The target is a substrate-binding protein from an ABC transporter of an unclassified Bradyrhizobium, possibly just one domain of it. Its site offers a beta strand for backbone pairing, flanked by largely hydrophobic side chains.

Target sequence: MAKGSPNALLVINDATIIDMRERIASLALSHRIPVFSSIPEMTDVGGIVGYGTPRADLYRRSAYYVKRILDGAQPADLAVEQPTRIELSIDLKTAKALGITIPDTLLARADRVIE

Starting minibinder, 64 residues: SPIYTLDDFSEEQQDIFYAIAEKNGLVIVPGEGGILFFVGPDDPDYERYAADYYAEYRRYRRRR

Modelled complex:
Amino acid sequence: MAKGSPNALLVINDATIIDMRERIASLALSHRIPVFSSIPEMTDVGGIVGYGTPRADLYRRSAYYVKRILDGAQPADLAVEQPTRIELSIDLKTAKALGITIPDTLLARADRVIE
Amino acid sequence: SPIYTLDDFSEEQQDIFYAIAEKNGLVIVPGEGGILFFVGPDDPDYERYAADYYAEYRRYRRRR
Repeated sequence: MAKGSPNALLVINDATIIDMRERIASLALSHRIPVFSSIPEMTDVGGIVGYGTPRADLYRRSAYYVKRILDGAQPADLAVEQPTRIELSIDLKTAKALGITIPDTLLARADRVIE
Repeated sequence: SPIYTLDDFSEEQQDIFYAIAEKNGLVIVPGEGGILFFVGPDDPDYERYAADYYAEYRRYRRRR
């Protein structure tokens, strides 16, 4: 980590990070560090912006693809047969408390805004 | 462990994170472990971070 505290963290949607997201968000919030992420559910655990495919959708898609392959589909033949759902989640209350300004164009696009 | 940059996000995700950084006067610094950092002008290394960041931001703007 760079010298001094960062002004915010950005957390990528990685399998390792998904399992640790509550710990990361809780620790950052205890130090009043804003967290942005590609994990929409991060706003449930203290993050202020999440933009990406919800974890539940990732699990559902993975199970669907596994079933298709077990039923005989070739991996190369599996186009995106279900639309990739992208969710923008914003915790505006926490953003204001931490002094982060959310662009109005993002607020207008949000699928979920907390307070 | 690998170094993550904004290129590891989709173009739509990059749009959002660049917009947040710009709105708040921050730059985004690559990192390990799936974590990147937003850093402001008060950071002692800000000028070094900003030079790399704005070079990439200009390339991104040309593509968009």

The binder's second strand pairs with target Ala8, Leu10 and Ile12, while its first helix lies against target Phe36, Tyr51 and Leu106. Each candidate changes the best binder so far, called the parent sequence. All structures and outcomes here are computed predictions, not laboratory measurements.

## Aspartate in a loop

What does G40D do, just past the second strand? Predicted affinity increases. Glycine only grazes target Asn7, whereas aspartate makes a backbone hydrogen bond to it, and binder Tyr46 also reaches Asn7. This may anchor the loop. G40D joins the parent sequence.

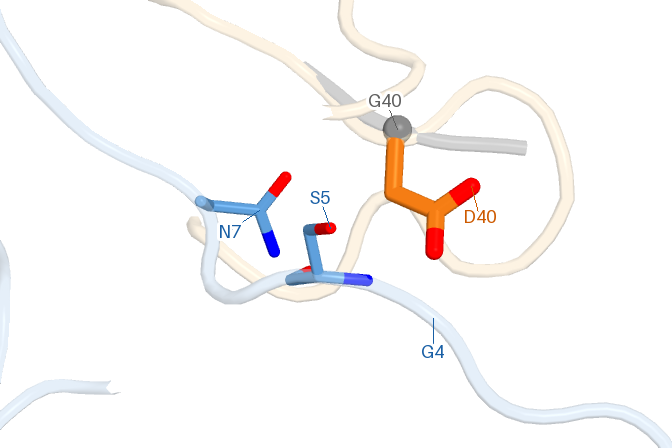
G40D near target Gly4, Ser5 and Asn7, with the old residue gray, the new orange and the target blue. The close-ups each come from a single predicted structure, whose polar contacts are dashed; the description keeps to bonds found in a majority of the models.

## The strand's end

What about lengthening two neighbors with V39L+D40E? The candidate underperforms badly in silico. Both original residues sit by target Asn7, but the variant cannot be placed reliably, so contacts offer no explanation.

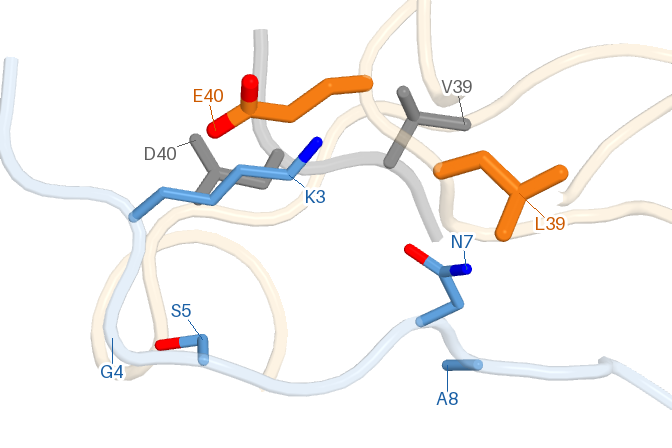
V39L+D40E near target Ser5, Asn7 and Ala8.

## Two aromatic positions

How does F9L+Y60F fare? It is predicted to impair binding. In the binder's opening loop, Phe9 covers target Leu10, Ile12 and Ser38, while leucine merely brushes Ser38. In the second helix, removing Tyr60's hydroxyl loses a hydrogen bond to target Asp19. Either loss could matter.

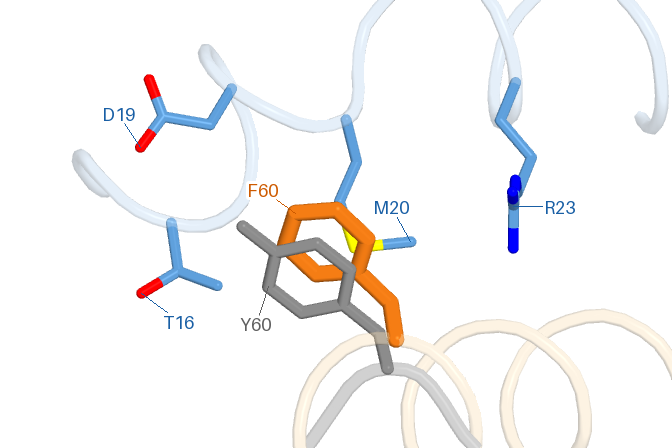
Y60F beside target Thr16, Asp19, Met20 and Arg23.

## The second helix

Does this helix accept Y49I+Y60W? Predicted affinity decreases sharply. Isoleucine keeps target His31 and Ile33 but loses tyrosine's reach to Leu9, Leu27 and Ala28. Tryptophan gives up target Arg23 and the Asp19 hydrogen bond, suggesting that bulk cannot replace a hydroxyl.

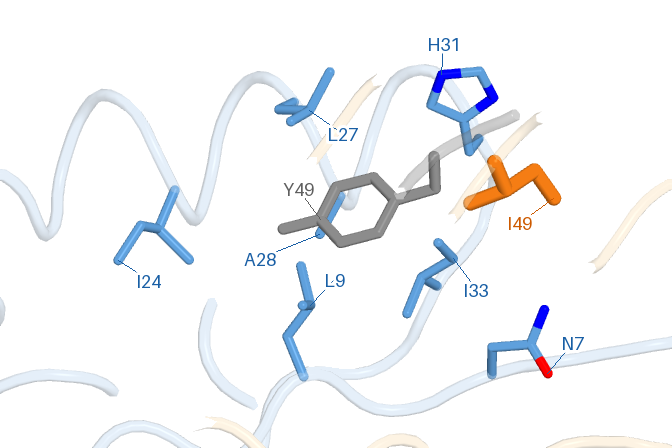
Y49I among target Leu9, Leu27, Ala28, His31 and Ile33.

## Two prolines and an alanine

What follows from I3P+K23A+F37P? The candidate underperforms in silico. Position 3 has no lasting contact either way. Alanine in the first helix keeps target Pro103 but loses Thr101, and Pro37, like phenylalanine, skims target Ala8 and Leu9. This candidate alone cannot separate their effects.

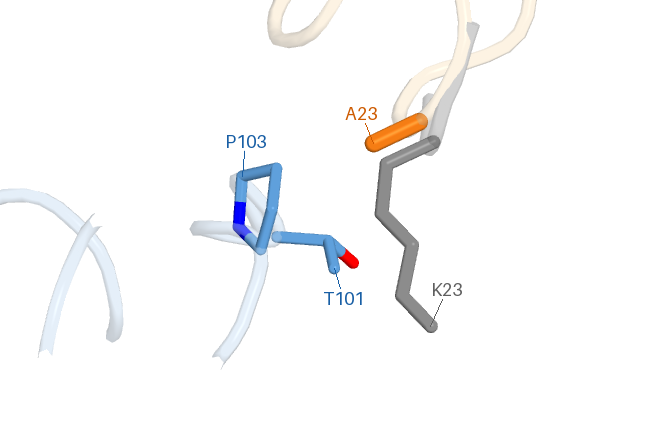
K23A beside target Thr101 and Pro103.

## Redistributing polarity

Does F9N+K23I+G33L help? Predicted affinity decreases. Ile23 retains lysine's partners, and loop position 33 still only grazes target Ile17. Small, polar asparagine loses all of Phe9's packing, making it a plausible culprit.

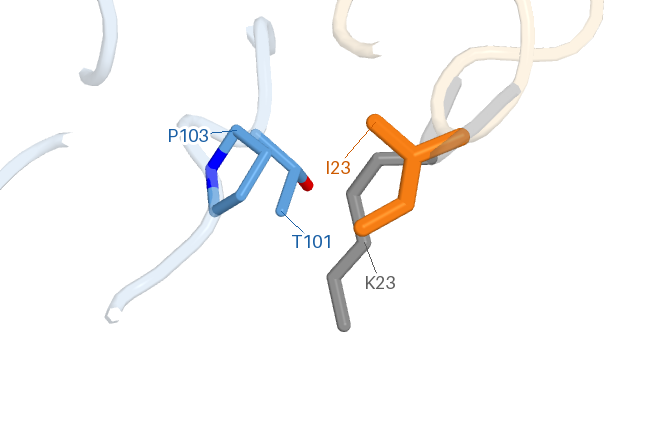
K23I beside target Thr101 and Pro103.

## Helix and strand together

What happens with F17S+F38I+V39Y? It is predicted to impair binding severely. Serine in the first helix loses target Leu10 and Ser37. The binder shifts, with position 38 pairing to target Leu9 instead of Ala8, which Tyr39 now touches. The two phenylalanines may help keep the strands aligned.

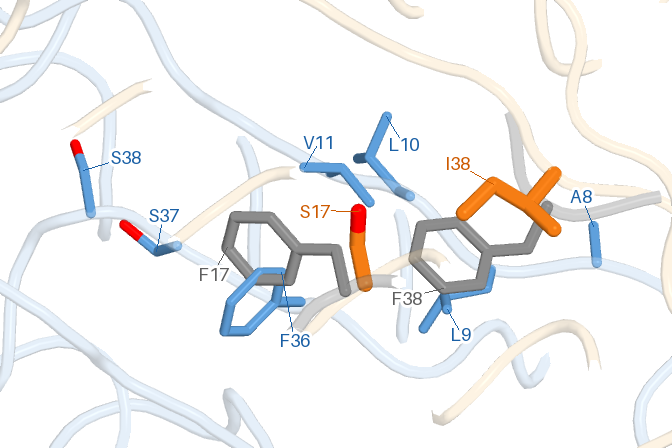
F17S and F38I near target Ala8, Leu9, Leu10 and Phe36.

## Proline alone

How does F37P behave by itself? It underperforms in silico. Both residues touch target Ala8 and Leu9 only lightly, so the cost probably lies in the backbone: proline lacks an amide hydrogen and fits beta strands poorly.

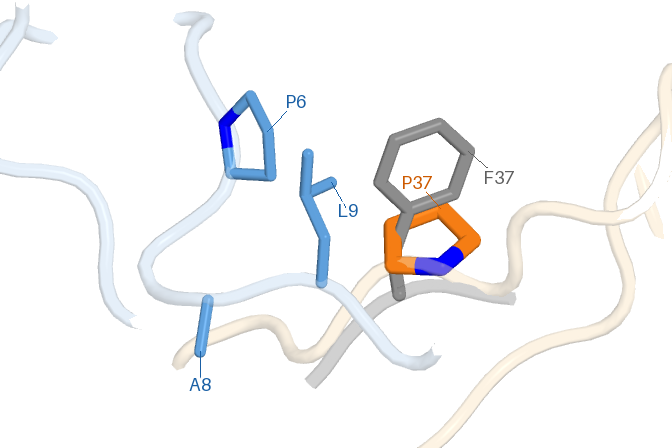
F37P beside target Pro6, Ala8 and Leu9.

## Strand, loop and helix

Is I35V+D45R+R48L an improvement? Predicted affinity decreases steeply. Strand position 35 trades target Val11 for Leu10 and Ile12, Arg45 meets target Asn7, and Leu48 largely leaves target His31. Binder Phe9 also changes partners, suggesting the interface has slipped.

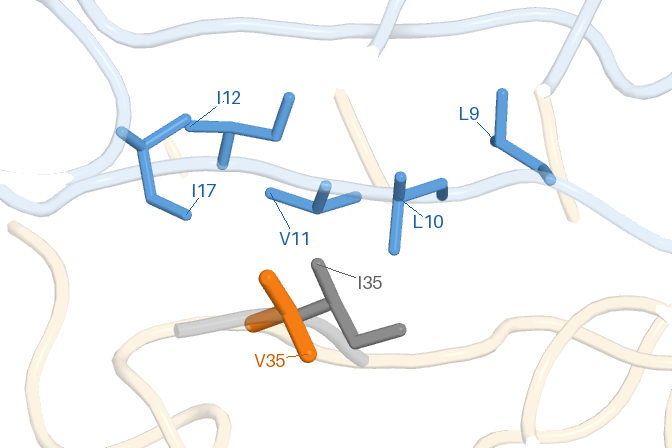
I35V near target Leu10, Val11 and Ile12.

## Alanine alone

What does K23A do by itself? Predicted affinity is essentially unchanged. Alanine keeps target Pro103 and drops Thr101, so lysine's length and charge appear dispensable. The parent sequence still carries only G40D.

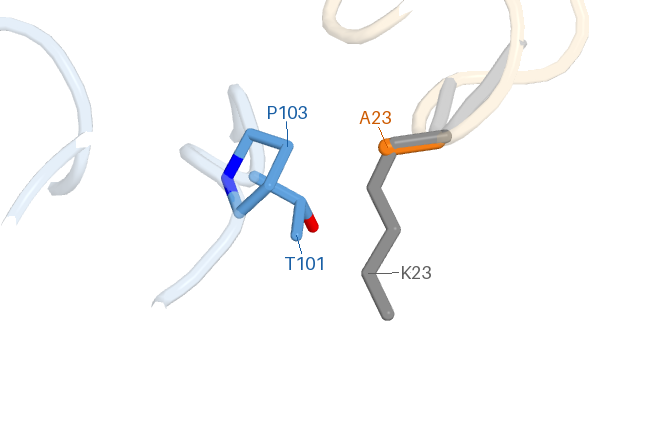
K23A next to target Thr101 and Pro103.

## Branched side chains

Does D52T+Y60V suit the second helix? It is predicted to impair binding. Threonine loses aspartate's contact with target Leu27 and hydrogen bond to His31, while valine keeps only target Met20 of tyrosine's partners. Both also branch near the backbone, which may strain a helix.

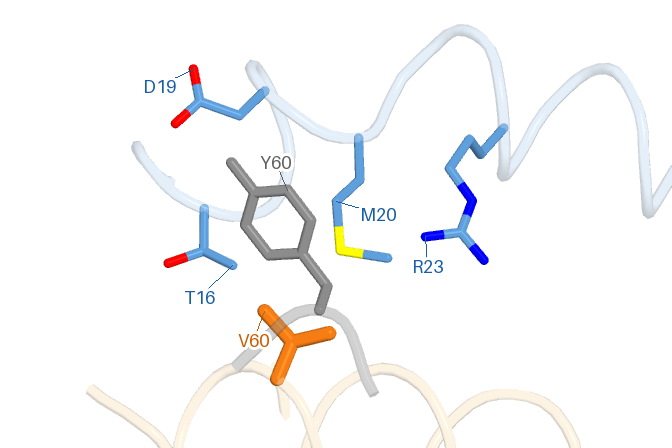
Y60V beside target Thr16, Asp19, Met20 and Arg23.

## Adding charges

What comes of N24K+L36D+Y46Q? The candidate greatly underperforms in silico, with no dependable placement. In the parent sequence, Asn24 hydrogen-bonds to target Ser5 and Thr101, Leu36 pairs with target Leu10, and Tyr46 touches target Asn7. A charge beside hydrophobic Leu10 could be costly, though that is conjecture.

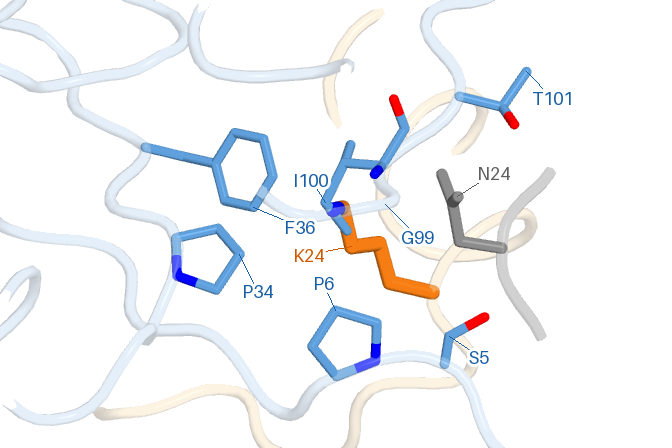
N24K laid onto the parent sequence's pose, near target Ser5, Ile100 and Thr101.

## Three smaller residues

How does trimming with I16V+K23A+D40G turn out? It outperforms the parent sequence in silico and replaces it. Valine in the first helix keeps target Tyr51 and Leu106 but releases Leu88. Ala23 retains target Pro103, and the restored Gly40 loses the hydrogen bond to target Asn7.

Elsewhere, binder Tyr4 gains a hydrogen bond to target Asp14. Since K23A alone is neutral and Asp40 helped earlier, valine may let the helix settle better, but it is never tested alone.

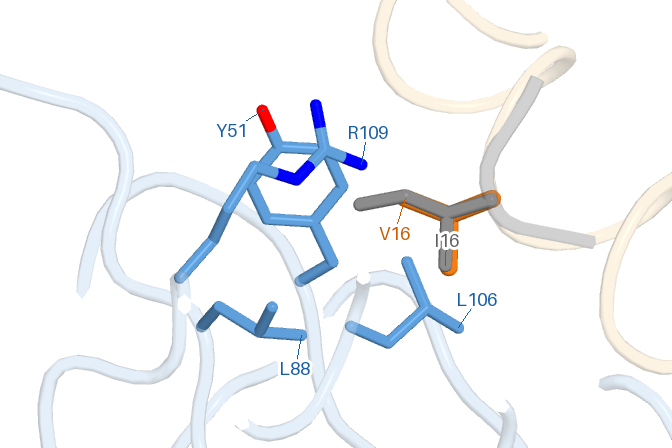
I16V among target Tyr51, Leu88, Leu106 and Arg109.

## Two methionines

What does F38M+D43M bring? Predicted affinity increases, and both substitutions are carried forward. Met38 loses target Leu9 but keeps Ala8, Leu10 and Phe36, and extends backbone pairing to Asn7.

In the following loop, Asp43 has no stable partner, whereas methionine rests against target Met1, Gly4, Ser5 and Pro6. A flexible, nonpolar side chain plausibly suits this stretch, although either substitution could drive the gain.

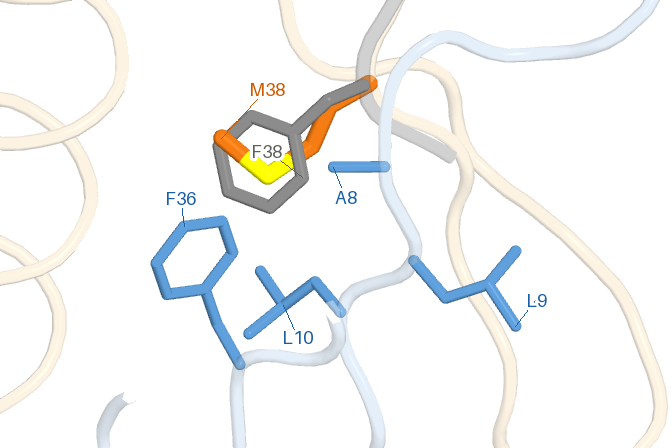
F38M beside target Ala8, Leu9, Leu10 and Phe36.

## The strand's other face

Does I35M+F37Y matter? Predicted affinity holds about level, and the parent sequence stays. Methionine exchanges target Leu9 and Ile17 for Val11, while tyrosine keeps target Pro6 and Leu9 but loses Met1. This face seems to tolerate similarly sized replacements.

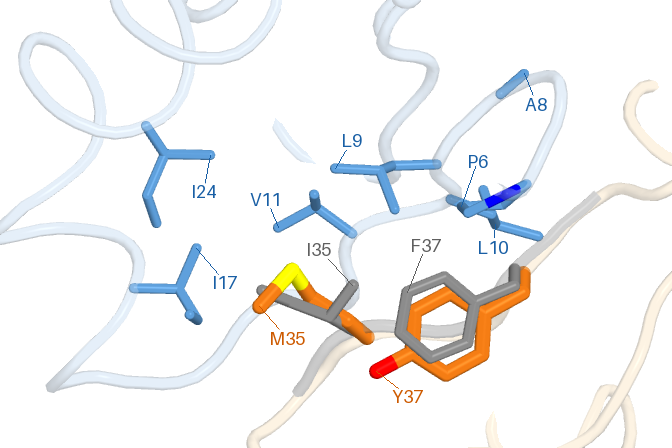
I35M+F37Y near target Pro6, Leu9, Val11 and Ile17.

## Leucine and serine

Where does F17L+G40S lead? It underperforms heavily in silico. Leucine contacts target Val11 and Phe36 rather than Leu10 and Ser37. Although serine pairs with target Asn7, the binder shifts, pulling its Tyr4 off target Ile12 and Asp14. This again hints that binder Phe17 helps set the alignment.

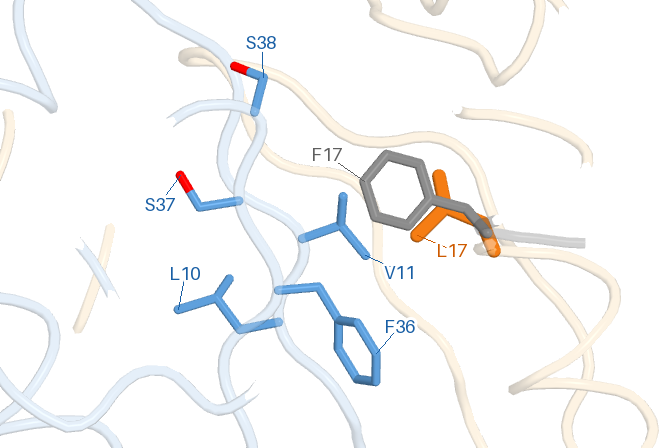
F17L near target Leu10, Val11, Phe36 and Ser37.

## One change in each helix

What is the effect of A23S+Y49K? Predicted binding is about the same, so neither is kept. Serine touches target Thr101 and Pro103, as alanine now does. Lysine loses target Met1, by now Tyr49's only partner and apparently a minor one.

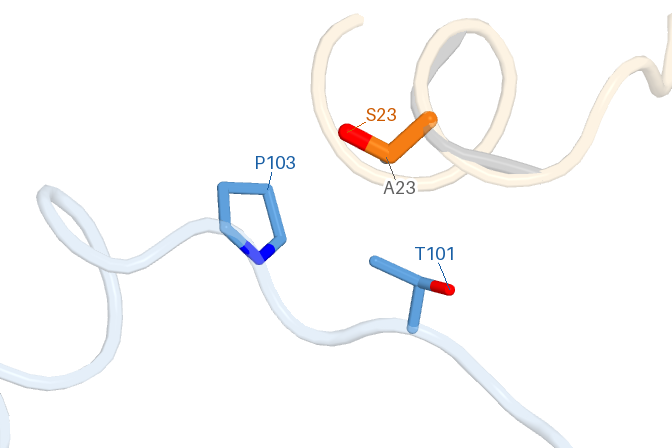
A23S beside target Thr101 and Pro103.

## What the target wants

The best design carries I16V+K23A+F38M+D43M. It far outperforms the start in silico, with a confidently predicted interface.

Final sequence: SPIYTLDDFSEEQQDVFYAIAEANGLVIVPGEGGILFMVGPDMPDYERYAADYYAEYRRYRRRR

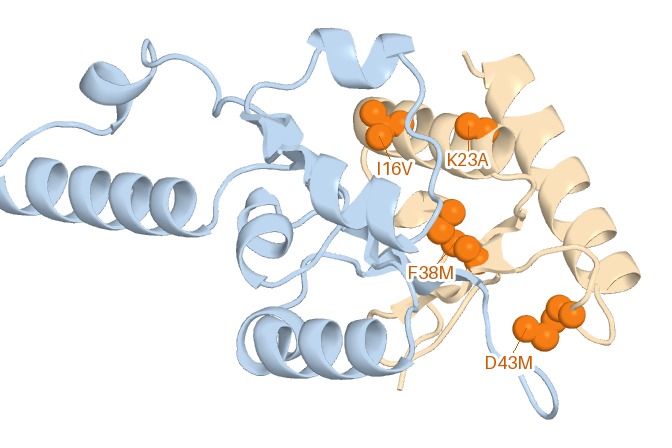
The final complex, with the target pale blue, the binder pale orange and side chains changed from the start as orange spheres.

The predictions favor a binder strand whose Gly34, Leu36 and Met38 pair with the target backbone from Asn7 to Ile12. Binder aromatics Tyr4, Phe9 and Phe17 cover target Leu10 and Ile12 between them. The first helix supplies aliphatic Val16 and Ile20 against target Leu106, plus the amides Gln13 and Asn24 for hydrogen bonds to the backbone of target Tyr51 and Thr101. Methionines at binder positions 38 and 43 are favored as a pair, extending contact toward the target's N terminus, while position 23 accepts lysine, alanine or serine.

The predictions disfavor proline at binder position 37. On the evidence of combined substitutions only, they also discourage replacing binder Phe9 or Phe17, adding charges at 24 and 36, or enlarging Val39. Every candidate replacing binder Tyr60 underperforms too, although that residue lies outside the final interface.